Interviewer: The target is a DUF4296 domain-containing protein from Pontibacter.

Target sequence: MIPQPKMVRILADIHTVEALIEQHVSYPDTALMVFNKEQADILEKHGVKQEEFKATYDYYLNHIAEMDKLYEIVVDTLSVRESKEQAAQGIQPQEQDPAPAGPVPPTVN

Starting minibinder: NLKRYARRLKKVTRLMRAFLQALREGTEEEVEETGREVVREMARELSDFGILVLLRRFGYSVEEAREFLRRYVQPARQ

In silico complex, binder last:
Amino acid sequence: MIPQPKMVRILADIHTVEALIEQHVSYPDTALMVFNKEQADILEKHGVKQEEFKATYDYYLNHIAEMDKLYEIVVDTLSVRESKEQAAQGIQPQEQDPAPAGPVPPTVN
Amino acid sequence: NLKRYARRLKKVTRLMRAFLQALREGTEEEVEETGREVVREMARELSDFGILVLLRRFGYSVEEAREFLRRYVQPARQ
Repeated sequence: MIPQPKMVRILADIHTVEALIEQHVSYPDTALMVFNKEQADILEKHGVKQEEFKATYDYYLNHIAEMDKLYEIVVDTLSVRESKEQAAQGIQPQEQDPAPAGPVPPTVN
Repeated sequence: NLKRYARRLKKVTRLMRAFLQALREGTEEEVEETGREVVREMARELSDFGILVLLRRFGYSVEEAREFLRRYVQPARQ
């Protein structure tokens, strides 16, 4: 079982790579092959095995309230990373989503 | 925009979870409704690549994920 702080960092890295691959690789089969290698590299960087990641992710899939909490932190982490990159490039942040309404109902954008 | 991508992924993941829950313990009508909803949102919110990755996370084999995409999601985009 991967501790939550490390799981957040892993998922943030994984979703960053997913977005980059989606922008740069048009064919889904090629994109999936690139992603599999990138995910393996991310897990190795964090010192976790594929089995440990899968077991932890399956836990969250079966505990939806904890999954929701986990992904709130992942989204915040990605937002901070994105804001730091924009500031470092001198780019003004884009218009943000409306003020948070709390935990995510399906009807929130 | 990474936060928007993560939010879309969370939304579709919740719908997929609801569909799988309906398969285990729901009525046939609930299965049909949740199934249509997750397919519609996959078609709207995710690329083919994103859908394949998501289905793999839910335990679909690569072949099963490709068949799901071809049979159910691609027609919903037409």

Designer: All the structures and binding effects here come from computation, not measurement.

Interviewer: Would N1S make the binder better?

Designer: Probably, yes. The binder's first residue sits in a loop and only grazes target E82, whether it is asparagine or serine, so the contacts don't explain the predicted gain. This candidate becomes the reference, the best design so far.

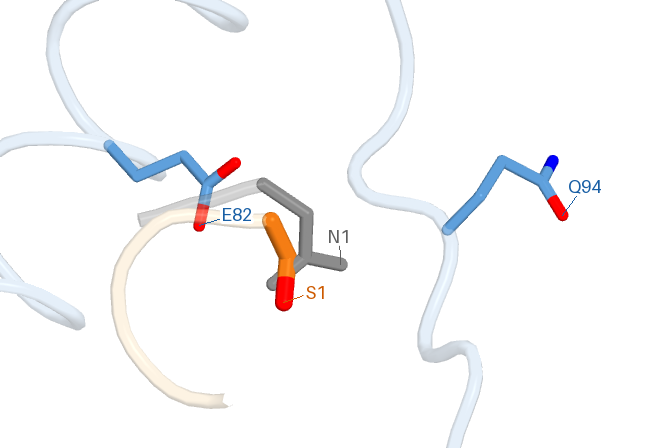
Binder mutation N1S near target E82 and Q94, with the old side chain gray, the new one orange and target residues blue. Throughout, dashed lines are the polar contacts of just the one model drawn; the discussion ignores those that don't recur across predictions.

Interviewer: Would you keep S47Y or drop it?

Designer: Drop it; predicted binding suffers. The binder's loop serine rests against target E22 and hydrogen bonds to it. Tyrosine keeps the contact but loses the bond, perhaps because its hydroxyl sits much farther from the backbone.

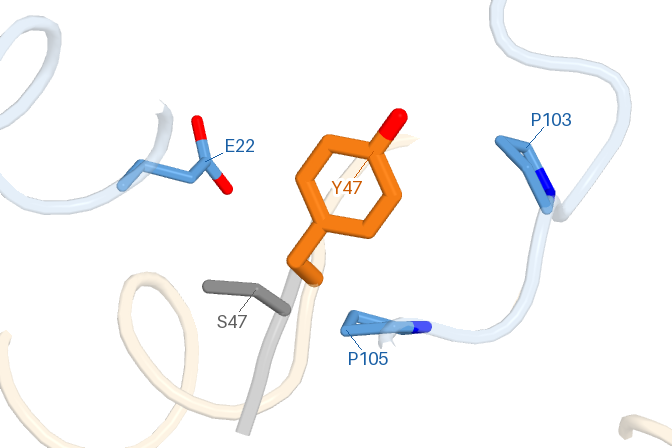
Binder mutation S47Y with target E22, P103 and P105.

Interviewer: Does the R14E candidate bind more tightly than the reference?

Designer: No, predicted binding is essentially unchanged. In binder helix 1, R14 lies against target I64 and forms a salt bridge with D68. Glutamate gives up both and puts a negative charge beside D68. That sounds costly, so the contacts don't account for the tie. The reference keeps arginine.

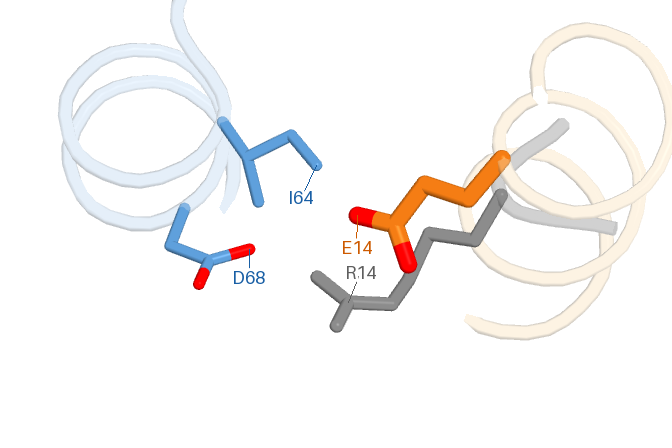
Binder mutation R14E with target I64 and D68.

Interviewer: Should R17F with R66P be considered a gain-of-binding candidate?

Designer: No, it is predicted to lose binding. Phenylalanine in helix 1 keeps the arginine's contacts with target L61 and I64 and adds M67. In helix 4, proline removes the salt bridge to target D29 and may also disrupt the helix. That is a plausible cause, but the two mutations can't be judged separately.

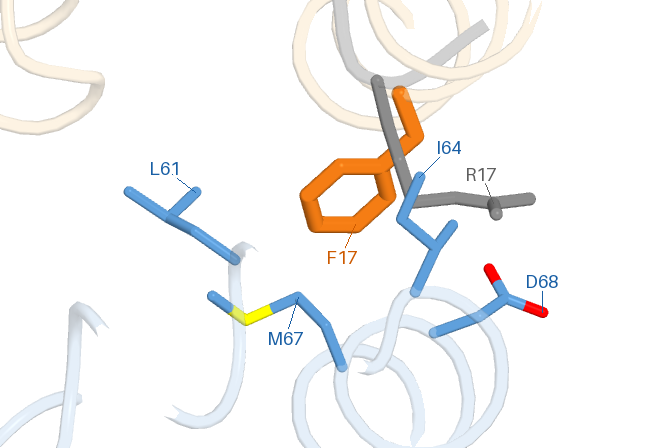
Binder mutation R17F, with the old binder laid onto the new pose, beside target L61, I64, M67 and D68.

Interviewer: Would Y5N together with R17Y improve the binder?

Designer: Probably not; it looks worse. Y5, in binder helix 1, sits against target H15 and E18 and hydrogen bonds to E18, whereas the shorter asparagine merely brushes A19. The new tyrosine at 17 retains target L61 and I64 and adds N62. The lost contacts point toward position 5, though either mutation could contribute.

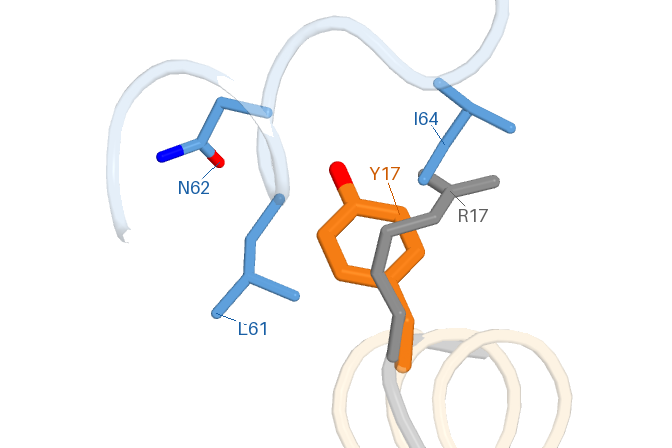
Binder mutation R17Y with target L61, N62 and I64.

Interviewer: Would you keep or drop K3R?

Designer: Either way; computed binding doesn't shift. This helix 1 lysine touches target S79 and forms a salt bridge with E95, while arginine simply rests against E95. A new salt bridge between binder K10 and target E72 may offset the loss. The reference stays as it is.

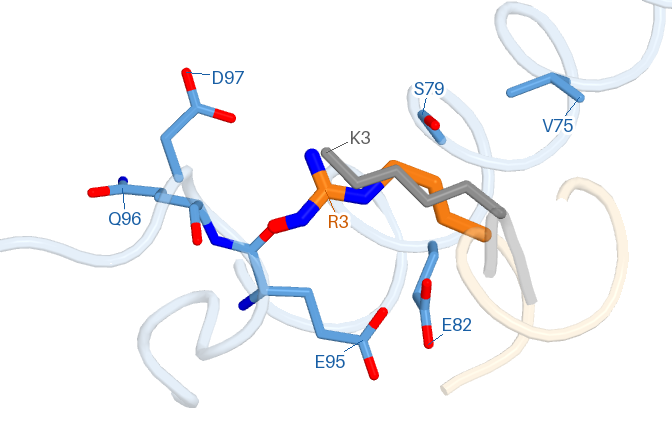
Binder mutation K3R with target residues including S79, E82 and E95.

Interviewer: Does Y5E give tighter binding than the reference?

Designer: No; modelled binding is weaker. This time position 5 changes alone. The ring's contacts with target H15 and E18 disappear along with its hydrogen bond, and the glutamate lands near target E22, where like charges probably repel. Binder S47 also stops packing against E22.

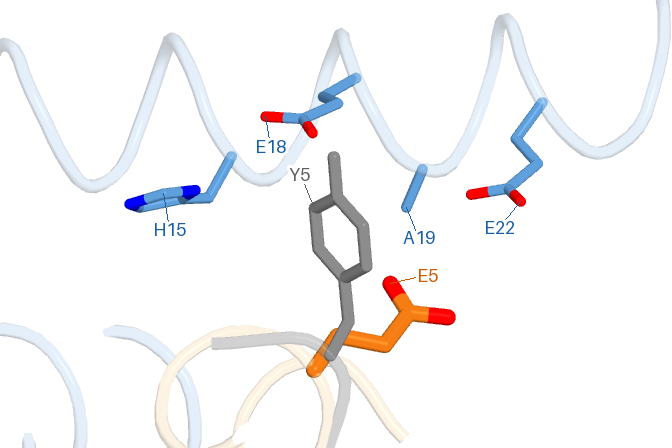
Binder mutation Y5E with target H15, E18, A19 and E22.

Interviewer: Does R7N count as a gain of binding?

Designer: No, the prediction is neutral. Arginine in helix 1 leans on target V75, which the shorter asparagine hardly reaches. That contact seems to contribute little, and the mutation isn't carried forward.

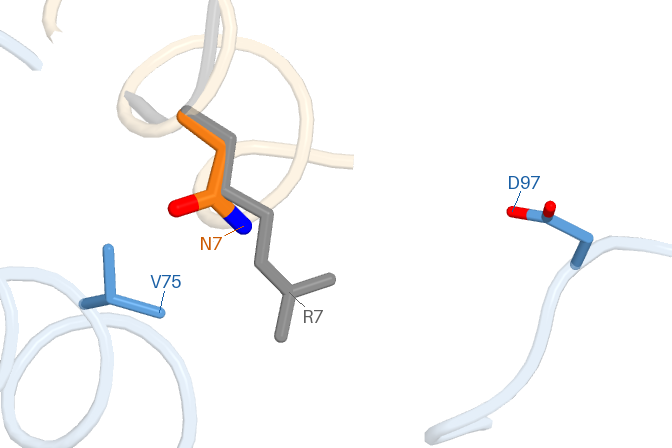
Binder mutation R7N with target V75 and D97.

Interviewer: Would S1Y plus F49N make a better binder?

Designer: Probably not; it looks far worse. In the reference, F49 in binder helix 3 nestles among target I21, A31, L32 and F35, and also touches E18 and E22, while binder S1 only skims target E82. The candidate can't be placed reliably on the target, so its new contacts are unknown. I suspect that a small polar asparagine can't replace the ring in that hydrophobic patch, but the pair doesn't isolate it.

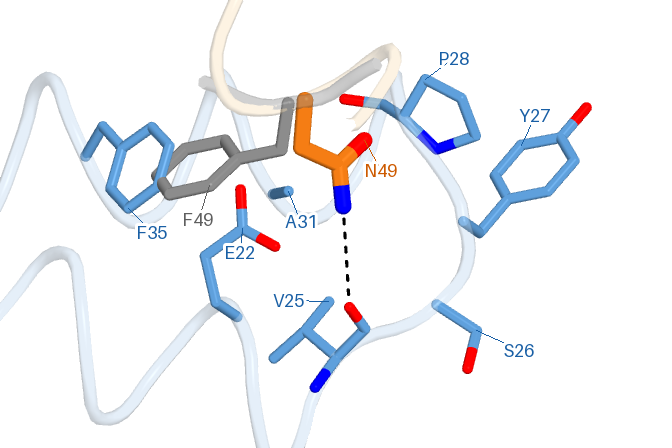
Binder mutation F49N with target residues including E22, P28, A31 and F35.

Interviewer: Would you keep or drop L9M combined with R56Q?

Designer: Keep it; predicted binding improves greatly, and this becomes the reference. Methionine in helix 1 lies against target H15, as leucine does. In helix 3, R56 has no stable partner on the target, whereas glutamine hydrogen bonds to N36. Elsewhere, binder A6 meets target H15, binder L52 meets target P28, and binder R17 hydrogen bonds to target N62. A flexible methionine and a well-placed amide may help both helices settle, but neither mutation can take the credit alone.

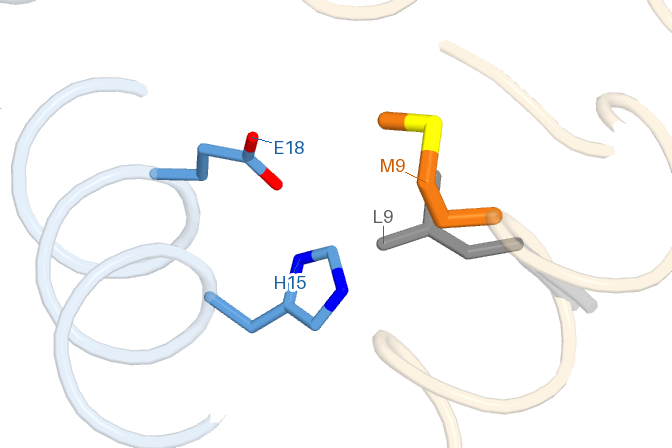
Binder mutation L9M with target H15 and E18.

Interviewer: Does R17K bind more tightly than this new reference?

Designer: No, expected binding is about the same. Lysine preserves the contact with target L61 and the hydrogen bond to N62, but loses the bond to L61's backbone. Binder T13 picks up target Y57. Another long, positive side chain apparently serves as well here, though the reference retains arginine.

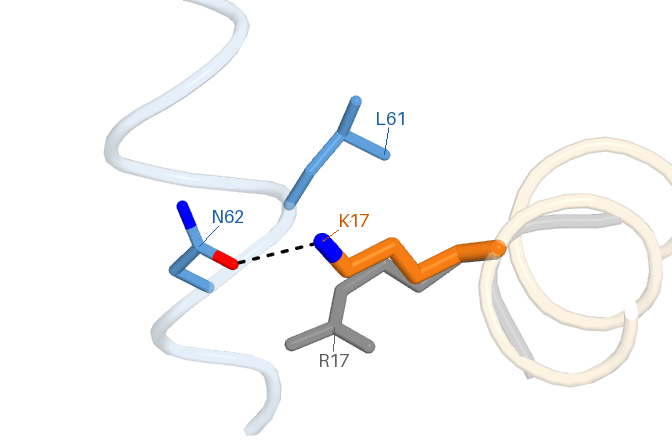
Binder mutation R17K with target L61 and N62.

Interviewer: Is K3L with L52V a gain-of-binding candidate?

Designer: No, it loses binding in the prediction. Binder K3 rests on target Q96 in this reference, and leucine contacts V75 and S79 instead. In helix 3, the shorter valine keeps target L32 but no longer reaches P28. Binder Y5 gains target E22, yet binder A6 loses target H15, and binder K10 loses its packing and salt bridge with target D68. These losses may outweigh the gains, with either mutation responsible.

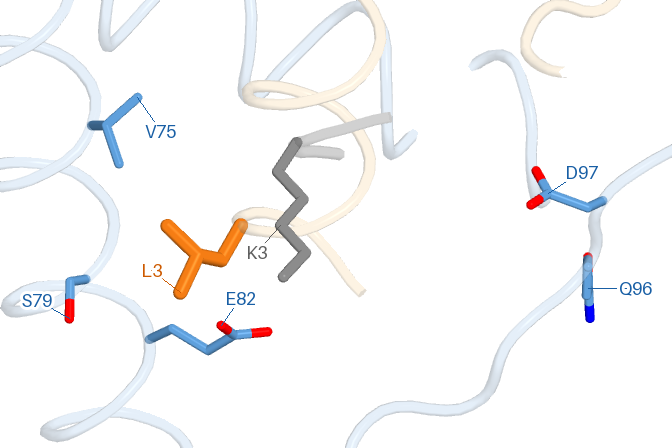
Binder mutation K3L with target residues including V75, S79 and Q96.

Interviewer: Would F49R make the binder better?

Designer: Probably not; it looks much worse. Arginine forms a salt bridge with target E22, hydrogen bonds to the backbone of S26 and touches P28 and A31. However, it gives up the ring's contacts with E18, I21, L32 and F35. Helix 1 contacts rearrange too, and binder Y5 loses its hydrogen bond to target E18. Since position 49 changes alone, I infer that new polar bonds can't make up for leaving this hydrophobic patch unfilled.

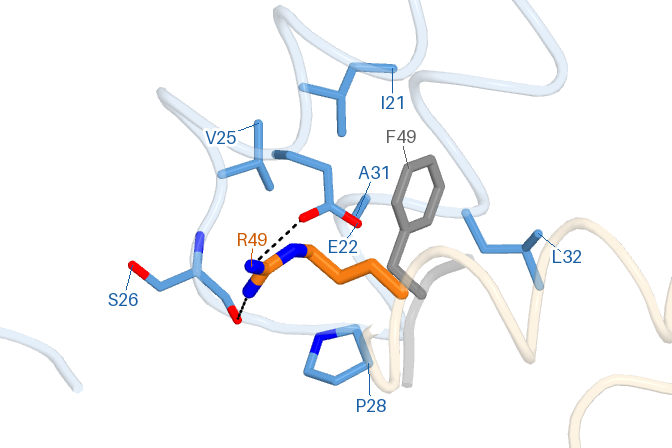
Binder mutation F49R with target residues including I21, E22, S26 and L32.

Interviewer: Keep or drop R8L with M9Q?

Designer: Drop it; computed binding suffers. Both sit in helix 1. Position 8 makes no lasting target contact with either side chain, and glutamine at 9 still meets target H15. Binder K10 gains a salt bridge to target E72, but binder A6, S47 and R66 lose their packing against target H15, E22 and D29, respectively. Position 9 may prefer a nonpolar side chain, although an indirect effect of R8L is also possible.

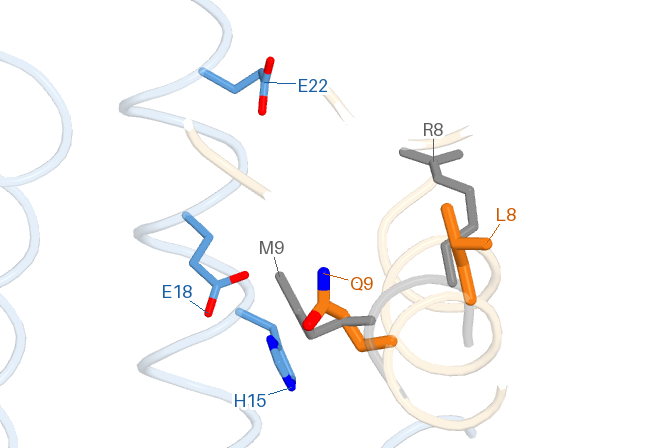
Binder mutations M9Q and R8L with target H15, E18 and E22.

Interviewer: Does the R57F candidate bind more tightly than the reference?

Designer: No; predicted binding is far weaker. R57, in binder helix 3, forms a salt bridge with target E18, lies against target Y57 and makes a backbone hydrogen bond with target K54. Phenylalanine touches target F53 and Y57 but loses both polar interactions, and other contacts shift around the interface. The charge pairing with E18 probably matters more than the added aromatic contact.

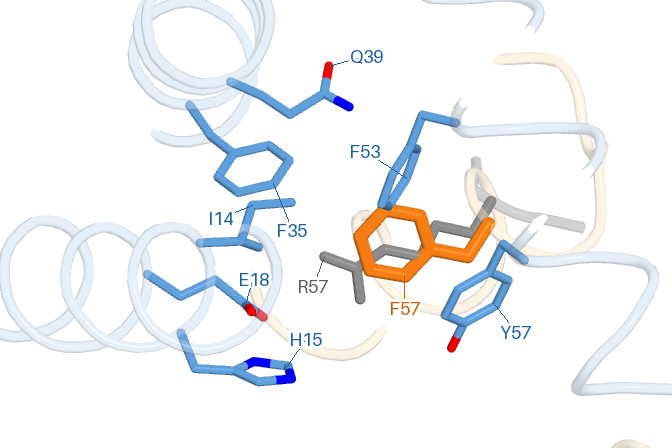
Binder mutation R57F with target residues including E18, F53 and Y57.

Interviewer: Should K10Y be considered a gain-of-binding mutation?

Designer: Yes, it is predicted to gain binding, and it joins the reference. The helix 1 lysine contacts target D68 and Y71, with a salt bridge to D68. Tyrosine keeps both neighbors, adds M67, and replaces the bridge with hydrogen bonds to D68's side chain and backbone. Binder R17 meanwhile trades its bond to target N62 for contact with I64. The ring likely offers a broader packing surface while still providing a polar partner for D68.

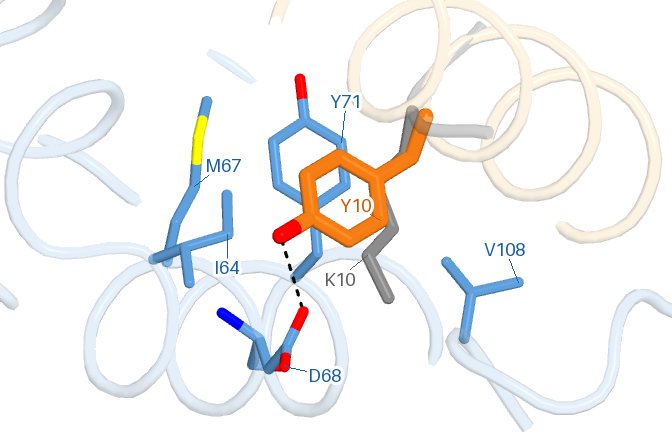
Binder mutation K10Y with target residues including M67, D68 and Y71.

Interviewer: Which candidate is best overall?

Designer: The one carrying N1S, L9M, K10Y and R56Q. It ranks far above the start, and its interface is predicted with confidence.

Its sequence: SLKRYARRMYKVTRLMRAFLQALREGTEEEVEETGREVVREMARELSDFGILVLLQRFGYSVEEAREFLRRYVQPARQ

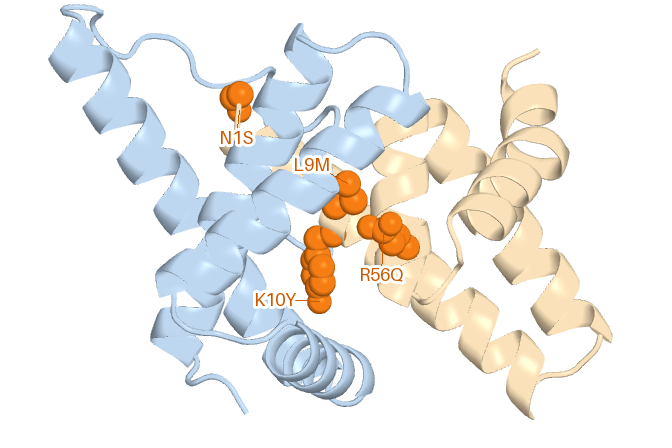
The whole final complex, with the target pale blue, the binder pale orange and the side chains that differ from the start as orange spheres.

Interviewer: What does this target want from a binder?

Designer: In binder helix 3, the predictions most strongly favor phenylalanine at 49, against target I21, A31, L32 and F35, and arginine at 57, paired with target E18. In helix 1, they favor tyrosines that both pack and hydrogen bond, at 5 beside target H15 and E18, and at 10 beside target M67, D68 and Y71. They also favor serine at binder positions 1 and 47, and methionine at 9 together with glutamine at 56. Binder positions 3, 7, 14 and 17 each tolerate the substitution made there alone.

The predictions argue against a charged or polar replacement at binder position 49, trading the positive charge at 57 for a ring, an acid at 5, or a bulky ring at 47. The target appears to want nonpolar bulk on its hydrophobic patch and well-placed hydrogen bond donors at its acidic residues.